The target is a CARD domain-containing protein from Clupeocephala.

Target sequence: MVLSKARNTFLASVLKSVIKQLLDDLLEDKVLNDEETDSVTEENSARAEQARCLIDMVRKKGGKASEKMIARVQERDPWLPGSLPR

Starting binder: MSEEEREREFIEEILREIKEERPQLAPAAEEFARLVEEGGLEKITPESFAKTLFLIMFAMQSPPETREKIKPVVKRRILAAVRILEERMKAESQ

Backbone model:
């Protein structure tokens, strides 16, 4: 788990929501298929492991897939006012 | 070196660059670093913080060419958070 002992359970829950959004986006972009998205959630109960699984799949698909994940992660982001919230 | 140590070093490198480039943000950058370790950033923007941590994990597991693409994205996001902290710190001191 990344960085903070005091907030791990809450951060893990928020990270799970981020991963769910990414899986939907990457399925729409055809970077992943249904079997691959199911594999991330079904085979990995810990949120940190789900993140690693997703990262590994996208990384192995090459630089273009990685660029799509980078772009989709940044969508709907209030820390970047130039990015529109949704 | 552990995954957490690599992630911490990546964040520290970015914060050093921010402080060097924008010295007026140094107190807020130091507060960002403290909150990363002690917690509290998620209360500001939990989704944005989680996305930033995801990108850091992504960078640490990626080859250098992909990591180079991710670092400026992470740096921009950390800078935005540091600016939010600066505004809060100024408001609290008034």
């Amino acid at each position: 788990m990344v960085l903070s002992k005091a907030r791990n359970t809450f951060l893990a829950s928020v990270l799970k929501s981020v991963i769910k959004q990414l899986l939907d986006d990457l399925l729409e972009d055809k970077v992943l298929n249904d079997e691959e998205t199911d594999s991330v959630t079904e085979e990995n109960s810990a949120r940190a492991e789900q993140a690693r699984c997703l990262i590994d799949m996208v990384r192995k698909k090459g630089g273009k897939a990685s660029e799509k994940m980078i772009a989709r992660v940044q969508e709907r982001d209030p820390w970047l006012p130039g990015s529109l919230p949704r | 070196m552990s995954e957490e140590e690599r992630e911490r070093e990546f964040i520290e490198e970015i914060l050093r660059e921010i402080k060097e480039e924008r010295p007026q943000l140094a107190p807020a950058a130091e507060e960002f670093a403290r909150l990363v370790e002690e917690g509290g950033l998620e209360k500001i923007t939990p989704e944005s913080f989680a996305k930033t941590l995801f990108l850091i994990m992504f960078a640490m597991q990626s080859p250098p060419e992909t990591r180079e693409k991710i670092k400026p994205v992470v740096k921009r996001r950390i800078l935005a958070a540091v600016r939010i902290l600066e505004e809060r710190m100024k408001a609290e001191s008034q």

Every structure and every verdict on binding here comes from a prediction, not a measurement.

The first design applies Ala50→Lys + Phe58→Met + Arg77→Leu to the starting binder, our initial parent sequence. Ala50 rests on target Val14, Phe58 sits among target Ile55, Ser66, Met69 and Ile70, and Arg77 forms a salt bridge with target Asp77. The modelled interface deteriorates sharply, and the binder can no longer be placed reliably. A long, charged lysine may not fit alanine's hydrophobic site, though any of the mutations could contribute.

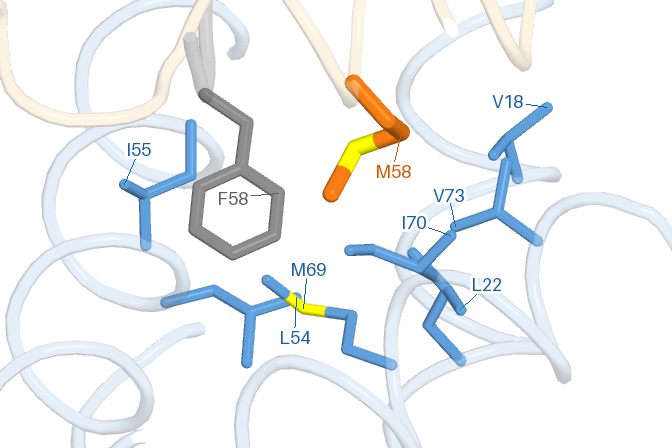
Phe58→Met overlaid on the parent's pose near target Ile55, Met69 and Ile70, with the old side chain gray, the new one orange and target residues blue. The close-ups each come from a single predicted structure, whose polar contacts are dashed; some don't hold up in repeat predictions, and the text doesn't count them.

Next comes Glu4→His + Thr52→Arg + Ile84→Tyr. Glu4 and Ile84 only graze target Met1 and Trp79, respectively, and Thr52 has no lasting contact. This design scores below the parent sequence. His4 now lies against target Leu3 and Tyr84 against target Trp79, while Arg52 finds no partner. These added contacts do not explain the decline.

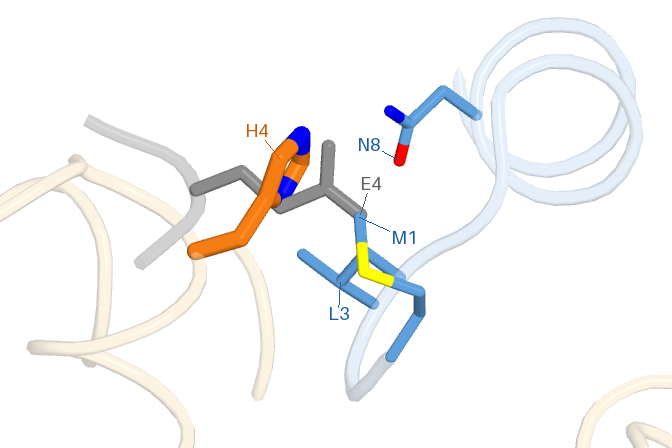
Glu4→His with target Met1, Leu3 and Asn8.

Glu42→Gly + Thr45→Asp + Arg77→Asn alters loop residues touching target Phe10 and Trp79, along with the salt bridge to target Asp77. The predicted effect is about neutral, and the parent sequence stays. Gly42 nearly lets go of Phe10, Asp45 remains on Trp79, and Asn77 hydrogen-bonds to target Gln74 while touching target Pro78 and Trp79. Binder Ser48 and Lys51 lose hydrogen bonds but gain contact with Pro78, so gains and losses may cancel.

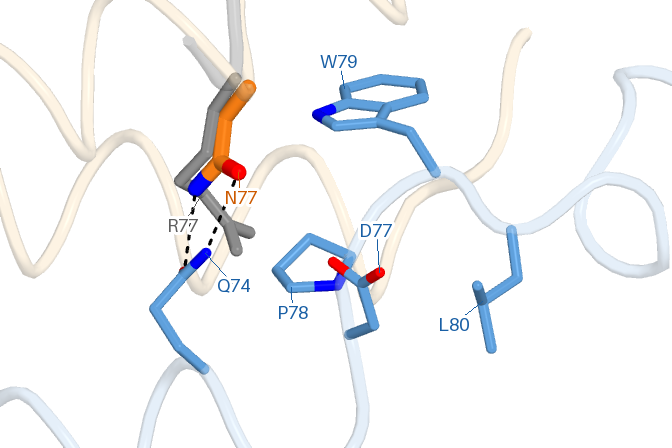
Arg77→Asn with target Gln74, Asp77, Pro78 and Trp79.

In Val36→Tyr + Ile70→Pro, the original valine brushes target Leu3 and the isoleucine meets the target's own Ile70. The design scores far below the parent sequence and has no dependable pose. Proline lacks a backbone amide hydrogen and plausibly disrupts the binder's fourth helix, although the bulky tyrosine may also interfere.

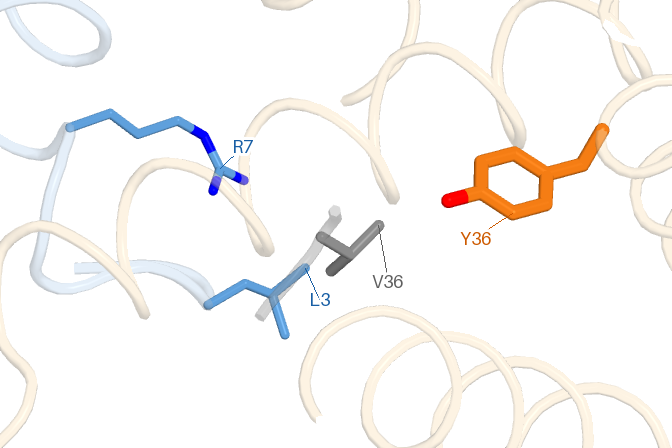
Val36→Tyr overlaid on the parent's pose near target Leu3 and Arg7.

The next design is Ile11→Val + Lys51→Arg + Phe58→Val. Ile11 touches target Leu3, and Phe58 fills the pocket between target Ile55 and Ile70. Lys51 lies along target Val18 and Val73, hydrogen-bonding to the backbone of target Val73 and Glu75. The predicted effect is negative. Arg51 adds a hydrogen bond to target Gln21 but drops the one to Glu75, Val11 leaves Leu3, and Val58 reaches only target Ile55 and Met69. Shortening the hydrophobic side chains probably costs more than arginine supplies.

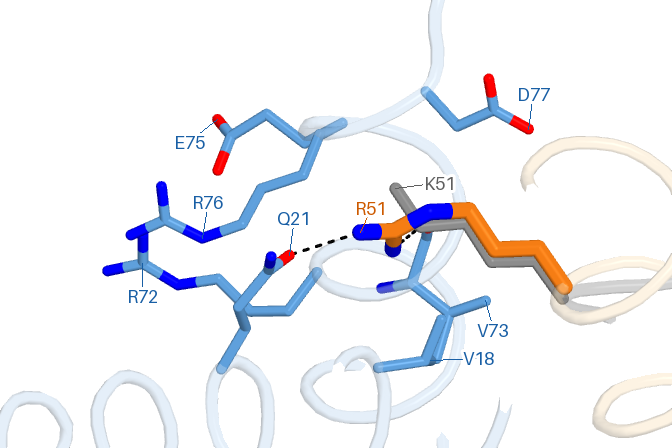
Lys51→Arg with target Val18, Gln21, Val73 and Glu75.

Glu3→Ser + Phe58→Asn replaces a salt-bridge partner of target Arg52 and the ring in that same pocket. The modelled interface deteriorates. Ser3 makes no stable contact, and Asn58 retains only target Ile55. A small polar amide seems a poor match for a largely nonpolar pocket, but its effect cannot be separated from the lost charge pair.

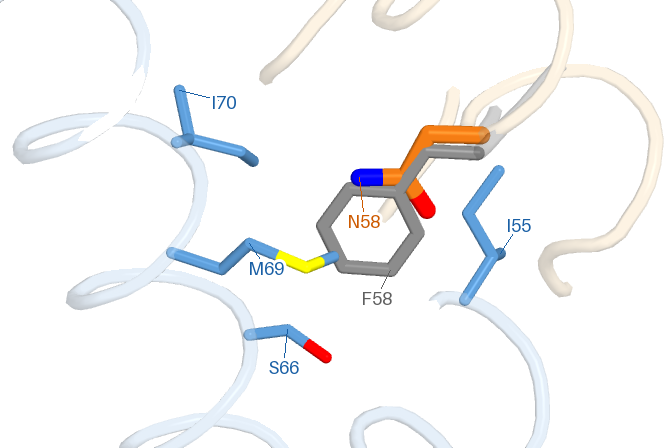
Phe58→Asn with target Ile55, Ser66, Met69 and Ile70.

With Arg8→Lys + Thr45→Tyr + Val73→Ile, the contacts at stake are Thr45 on target Trp79 and binder Val73 on target Gln74; Arg8 has no regular partner. The result scores below the parent sequence. Lys8 stays unengaged, Tyr45 lies on target Leu80 and Pro81, and Ile73 only skims target Ile70 and Gln74. The larger side chains may not fit where their predecessors sat.

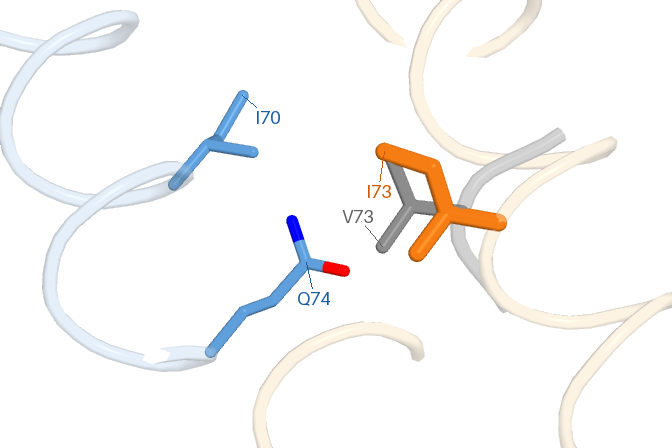
Val73→Ile with target Ile70 and Gln74.

Now consider Gln61→Met + Arg76→Glu + Arg77→Asn. Gln61 rests against target Arg52 and Ile55, Arg76 grazes target Gln74, and Arg77 pairs with target Asp77. Here the predicted effect is negative. Met61 contacts target Ile55 and Asp56, Glu76 brushes target Pro81 and Leu84, and Asn77 holds nothing consistently. Hydrogen bonds from binder Ser48 to target Asp77 and from binder Lys51 to target Glu75 also disappear. Removing both arginines while adding an acid may be unfavorable near this acidic stretch.

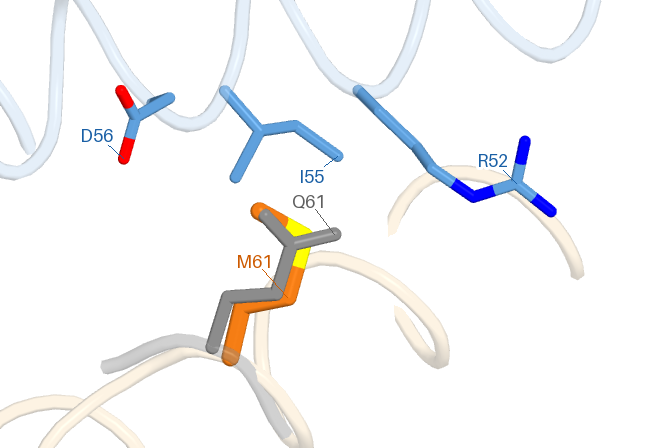
Gln61→Met with target Arg52, Ile55 and Asp56.

Gln61→Met + Arg77→Met again replaces the glutamine on target Arg52 and Ile55 and the arginine paired with target Asp77. The modelled interface improves, and this design becomes the parent sequence. Met61 lies against target Arg52, Ile55 and Asp56, keeping a backbone hydrogen bond to target Arg59. Met77 reaches target Leu80, and binder Met57 gains contact with Arg52. Flexible nonpolar chains appear to suit these sites, and the old salt bridge is dispensable. Since the previous design also carried Met61, the difference between them lies at binder positions 76 and 77.

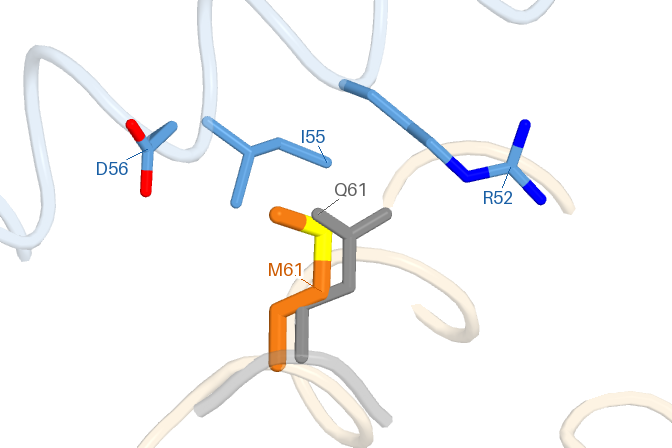
Gln61→Met beside target Arg52, Ile55 and Asp56.

With both methionines in place, the next mutations are Leu41→Val + Thr45→Gly + Pro46→Ala. Leu41 has no persistent contact, Thr45 touches target Trp79, and Pro46 sits on target Phe10 at the start of the binder's third helix. The design scores above the parent sequence, so all three are carried forward. Ala46 touches target Val14 as well as Phe10, while Val41 and Gly45 lightly brush Trp79. A less constrained turn with smaller side chains may let the helix settle more snugly.

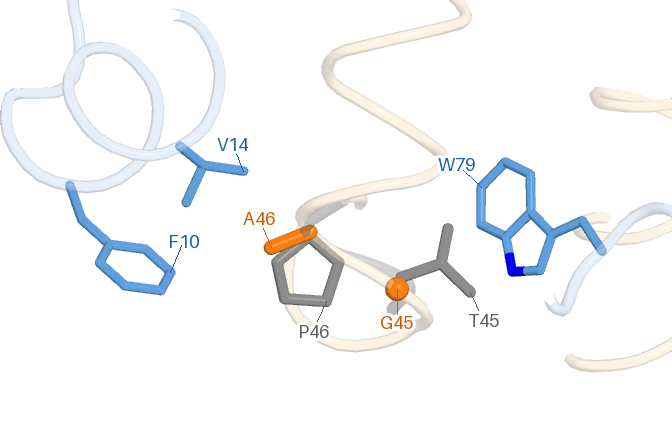
Pro46→Ala + Thr45→Gly with target Phe10, Val14 and Trp79.

Ile11→Pro + Ile44→Glu + Ala46→Val follows. In the new parent sequence, Ile11 has no firm target contact, Ile44 leans on target Trp79, and Ala46 spans target Phe10 and Val14. The predicted effect is strongly negative. Glu44 leaves Trp79, as does binder Met77, and Val46 keeps only Val14. Charge probably suits the tryptophan's ring poorly. Pro11, though still unengaged, may distort the first helix, which would fit the loss of binder Glu3's salt bridge to target Arg52.

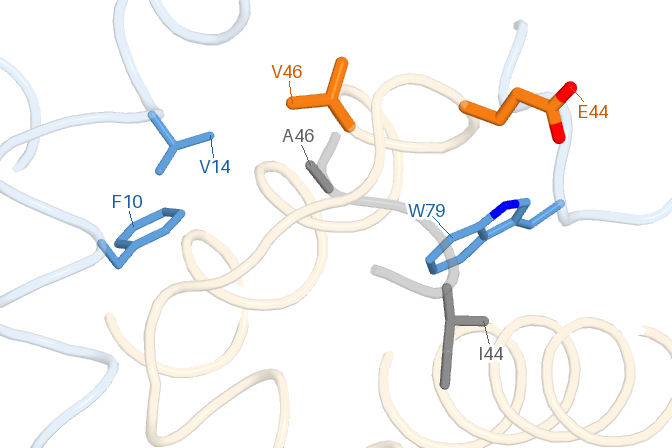
Ala46→Val + Ile44→Glu with target Phe10, Val14 and Trp79.

In Glu7→Asp + Leu53→Phe + Met77→Ile, both Glu7 and Leu53 start out grazing target Leu3, with Leu53 also near target Leu11, while Met77 covers target Trp79 and Leu80. The modelled interface deteriorates badly. Asp7 reaches target Met1, and Phe53 meets target Met1, Leu11 and Leu15, but Ile77 keeps only Leu80. Branched isoleucine may lack methionine's reach, and the new ring may crowd the central helix despite its extra contacts.

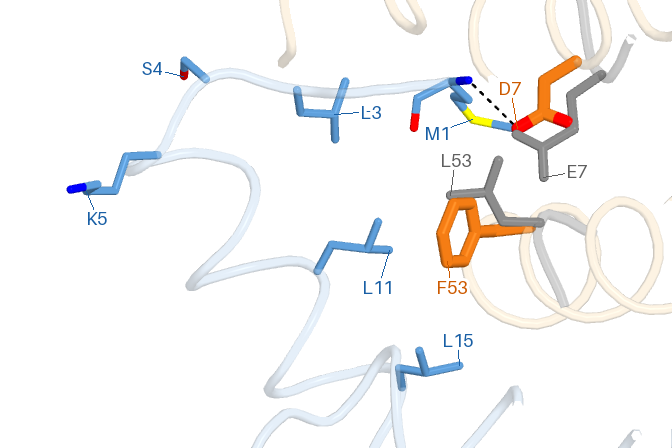
Leu53→Phe + Glu7→Asp with target Met1, Leu3, Leu11 and Leu15.

The next design carries Gly39→Phe + Ser48→Met + Phe58→Ile. Gly39 has no settled partner, Ser48 hydrogen-bonds to target Asp77 beside target Trp79, and Phe58 occupies its hydrophobic pocket. It scores far below the parent sequence. The binder shifts, with Phe39 on target Arg7, Met48 retaining only Trp79, and Ile58 losing target Ser66. Binder Lys51 also loses the salt bridge it makes to Asp77 in the parent sequence. Added bulk at position 48 could be pushing this polar cluster apart.

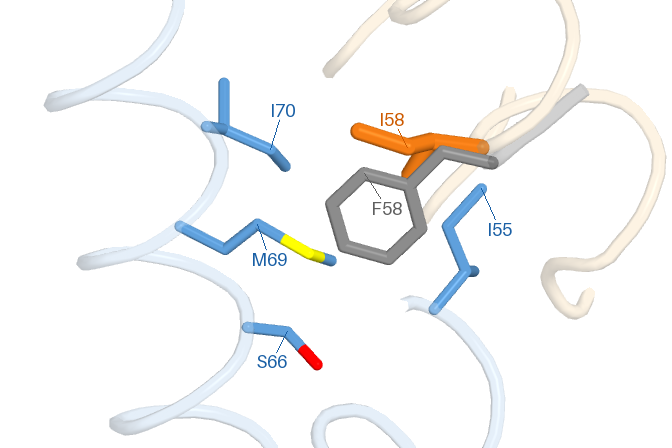
Phe58→Ile with target Ile55, Ser66, Met69 and Ile70.

Arg8→Leu + Lys69→Phe changes an arginine without a stable contact and a lysine salt-bridged to target Glu67. The predicted effect is negative. Leu8 remains unengaged, while Phe69 lies against target Glu67 and Ile70. The ring's packing probably fails to repay the lost attraction between opposite charges.

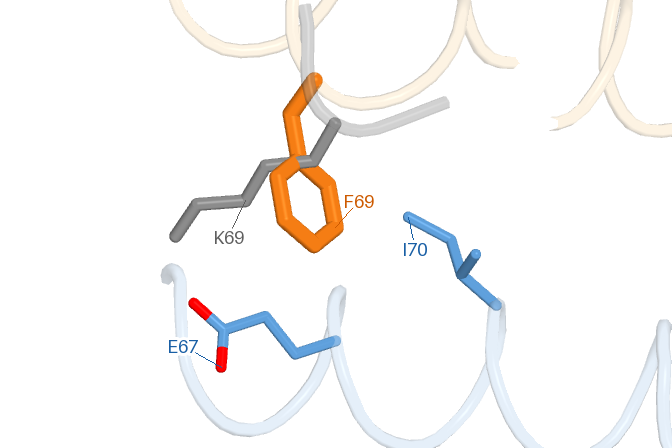
Lys69→Phe with target Glu67 and Ile70.

Then comes Glu7→Ile + Ala50→Ser + Arg76→Asp. Glu7 skims target Leu3, Ala50 nestles against target Val14 and Leu15, and Arg76 hydrogen-bonds to target Gln74 while lying on target Leu80. The modelled interface deteriorates steeply. Ile7 has no lasting contact, Ser50 keeps only Val14, and Asp76 scarcely reaches Leu80. A hydroxyl is likely unwelcome in alanine's nonpolar niche, and aspartate seems too short to stand in for arginine.

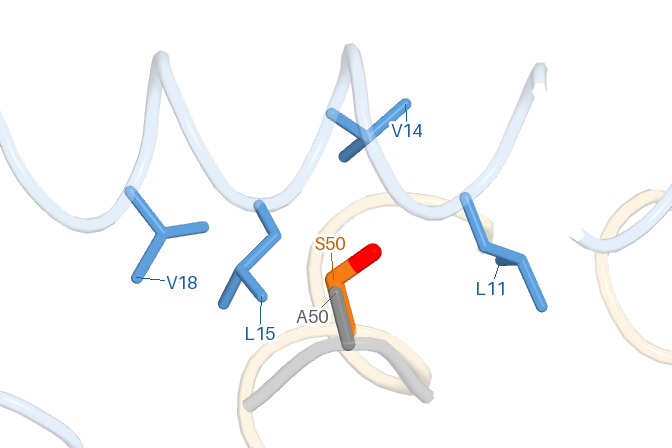
Ala50→Ser with target Leu11, Val14, Leu15 and Val18.

Glu7→Arg + Ser48→Ile + Arg76→Glu involves Glu7's light touch on target Leu3, Ser48's contacts with target Asp77 and Trp79, and Arg76's with target Gln74 and Leu80. This combination scores far below the parent sequence. Neither Arg7 nor Ile48 engages the target steadily, and Glu76 bonds to Gln74 but leaves Leu80. Binder Ile44 loses Trp79 and binder Lys51 loses its salt bridge, again suggesting that a large residue at 48 unsettles its neighbors.

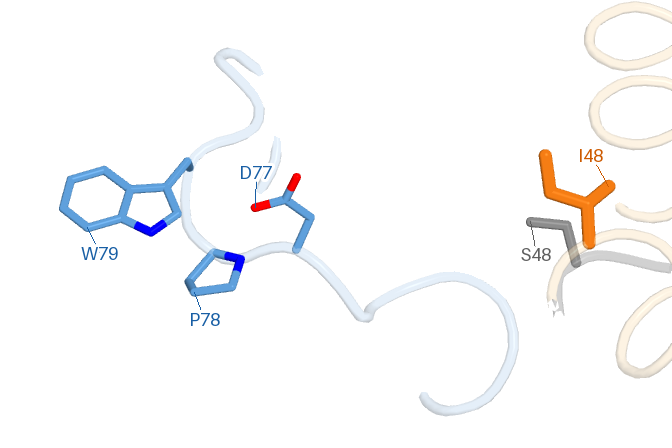
Ser48→Ile with target Asp77, Pro78 and Trp79.

Ser48→Ile + Leu55→Arg replaces the serine bonded to target Asp77 and a leucine resting on target Val73. The predicted effect is severely negative, and no reliable bound arrangement emerges. With no new contacts to inspect, one can only infer that a charge against valine, bulk at position 48, or both disrupt the third helix's fit.

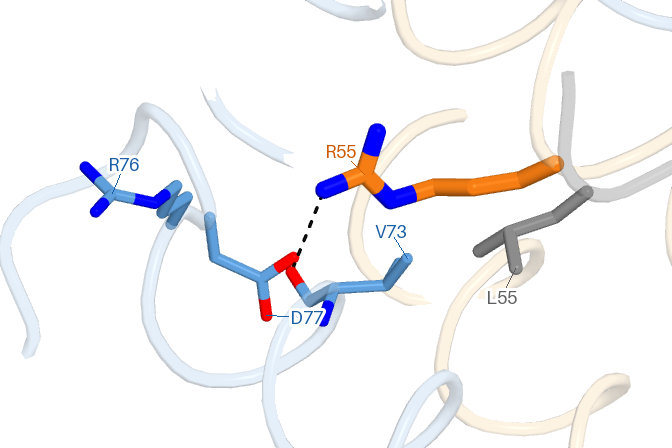
Leu55→Arg with target Val73, Arg76 and Asp77.

Phe49→Leu + Leu55→Ala + Phe58→Ser changes third-helix residues that contact target Leu11, target Val73 and the pocket around target Met69, respectively. The modelled interface deteriorates greatly. Leu49 merely brushes target Trp79, Ala55 hardly reaches target Ile70, and Ser58 holds only target Ile55. Shrinking these side chains together probably leaves much of the target's hydrophobic face poorly covered.

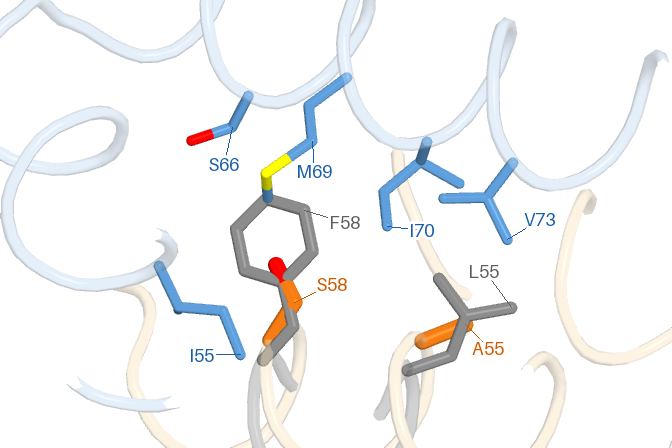
Phe58→Ser + Leu55→Ala with target Ile55, Met69, Ile70 and Val73.

In Glu7→Tyr + Gly45→Tyr + Arg76→Leu, Glu7 and Gly45 begin in faint contact with target Leu3 and Trp79, while Arg76 engages target Gln74 and Leu80. The design scores far below the parent sequence. Tyr7 finds no partner, Tyr45 lies on Trp79, and Leu76 moves to target Pro81. Meanwhile, binder Ala46, Ala50 and Met77 lose target Val14, Leu15 and Trp79, respectively. The loop tyrosine may displace neighboring packing, and leucine cannot replace arginine's hydrogen bond.

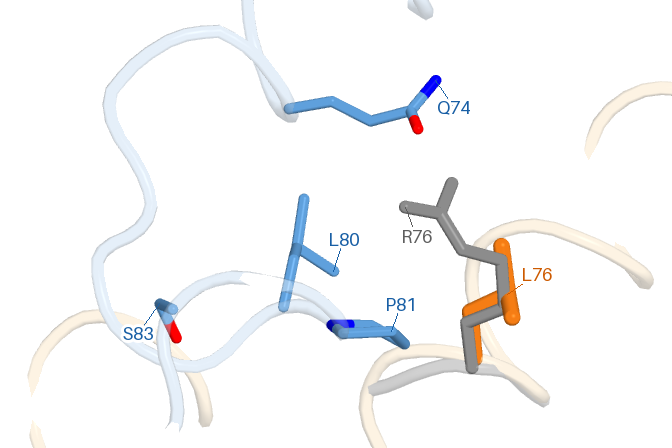
Arg76→Leu with target Gln74, Leu80 and Pro81.

The best design overall carries Leu41→Val + Thr45→Gly + Pro46→Ala + Gln61→Met + Arg77→Met. It scores far above the starting binder, and its interface is predicted with confidence.

Final binder: MSEEEREREFIEEILREIKEERPQLAPAAEEFARLVEEGGVEKIGAESFAKTLFLIMFAMMSPPETREKIKPVVKRMILAAVRILEERMKAESQ

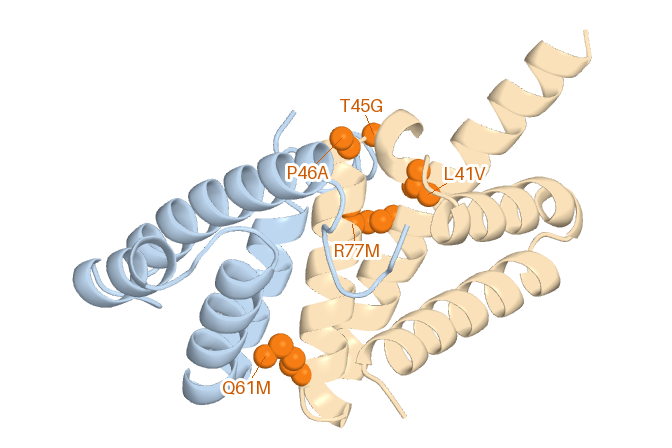
The whole final complex, with the target pale blue, the binder pale orange and side chains that differ from the start as orange spheres.

The predictions favor a hydrophobic face on the binder's third helix, although the combined mutations make each position's preference an inference. Binder Phe54, never varied, lies in a broad patch including target Leu15, Leu22 and Met69. Binder Phe58 fills the adjoining pocket, and every design replacing it scores lower. Binder Phe49, Leu55, Met57 and Met61 extend this face, while small alanines at 46 and 50 fit against target Phe10, Val14 and Leu15. Around target Trp79 and Leu80, the favored binder has nonpolar Ile44, flexible Met77 and a small Gly45.

At the rim, the favored arrangement places binder Ser48 and Lys51 at target Asp77, and pairs binder Glu3, Lys69 and Arg76 with target Arg52, Glu67 and Gln74, respectively. The predictions disfavor bulk at binder positions 45 and 48, polar or charged residues at 50, 55 and 58, smaller side chains in place of the hydrophobic anchors, and prolines introduced into helices.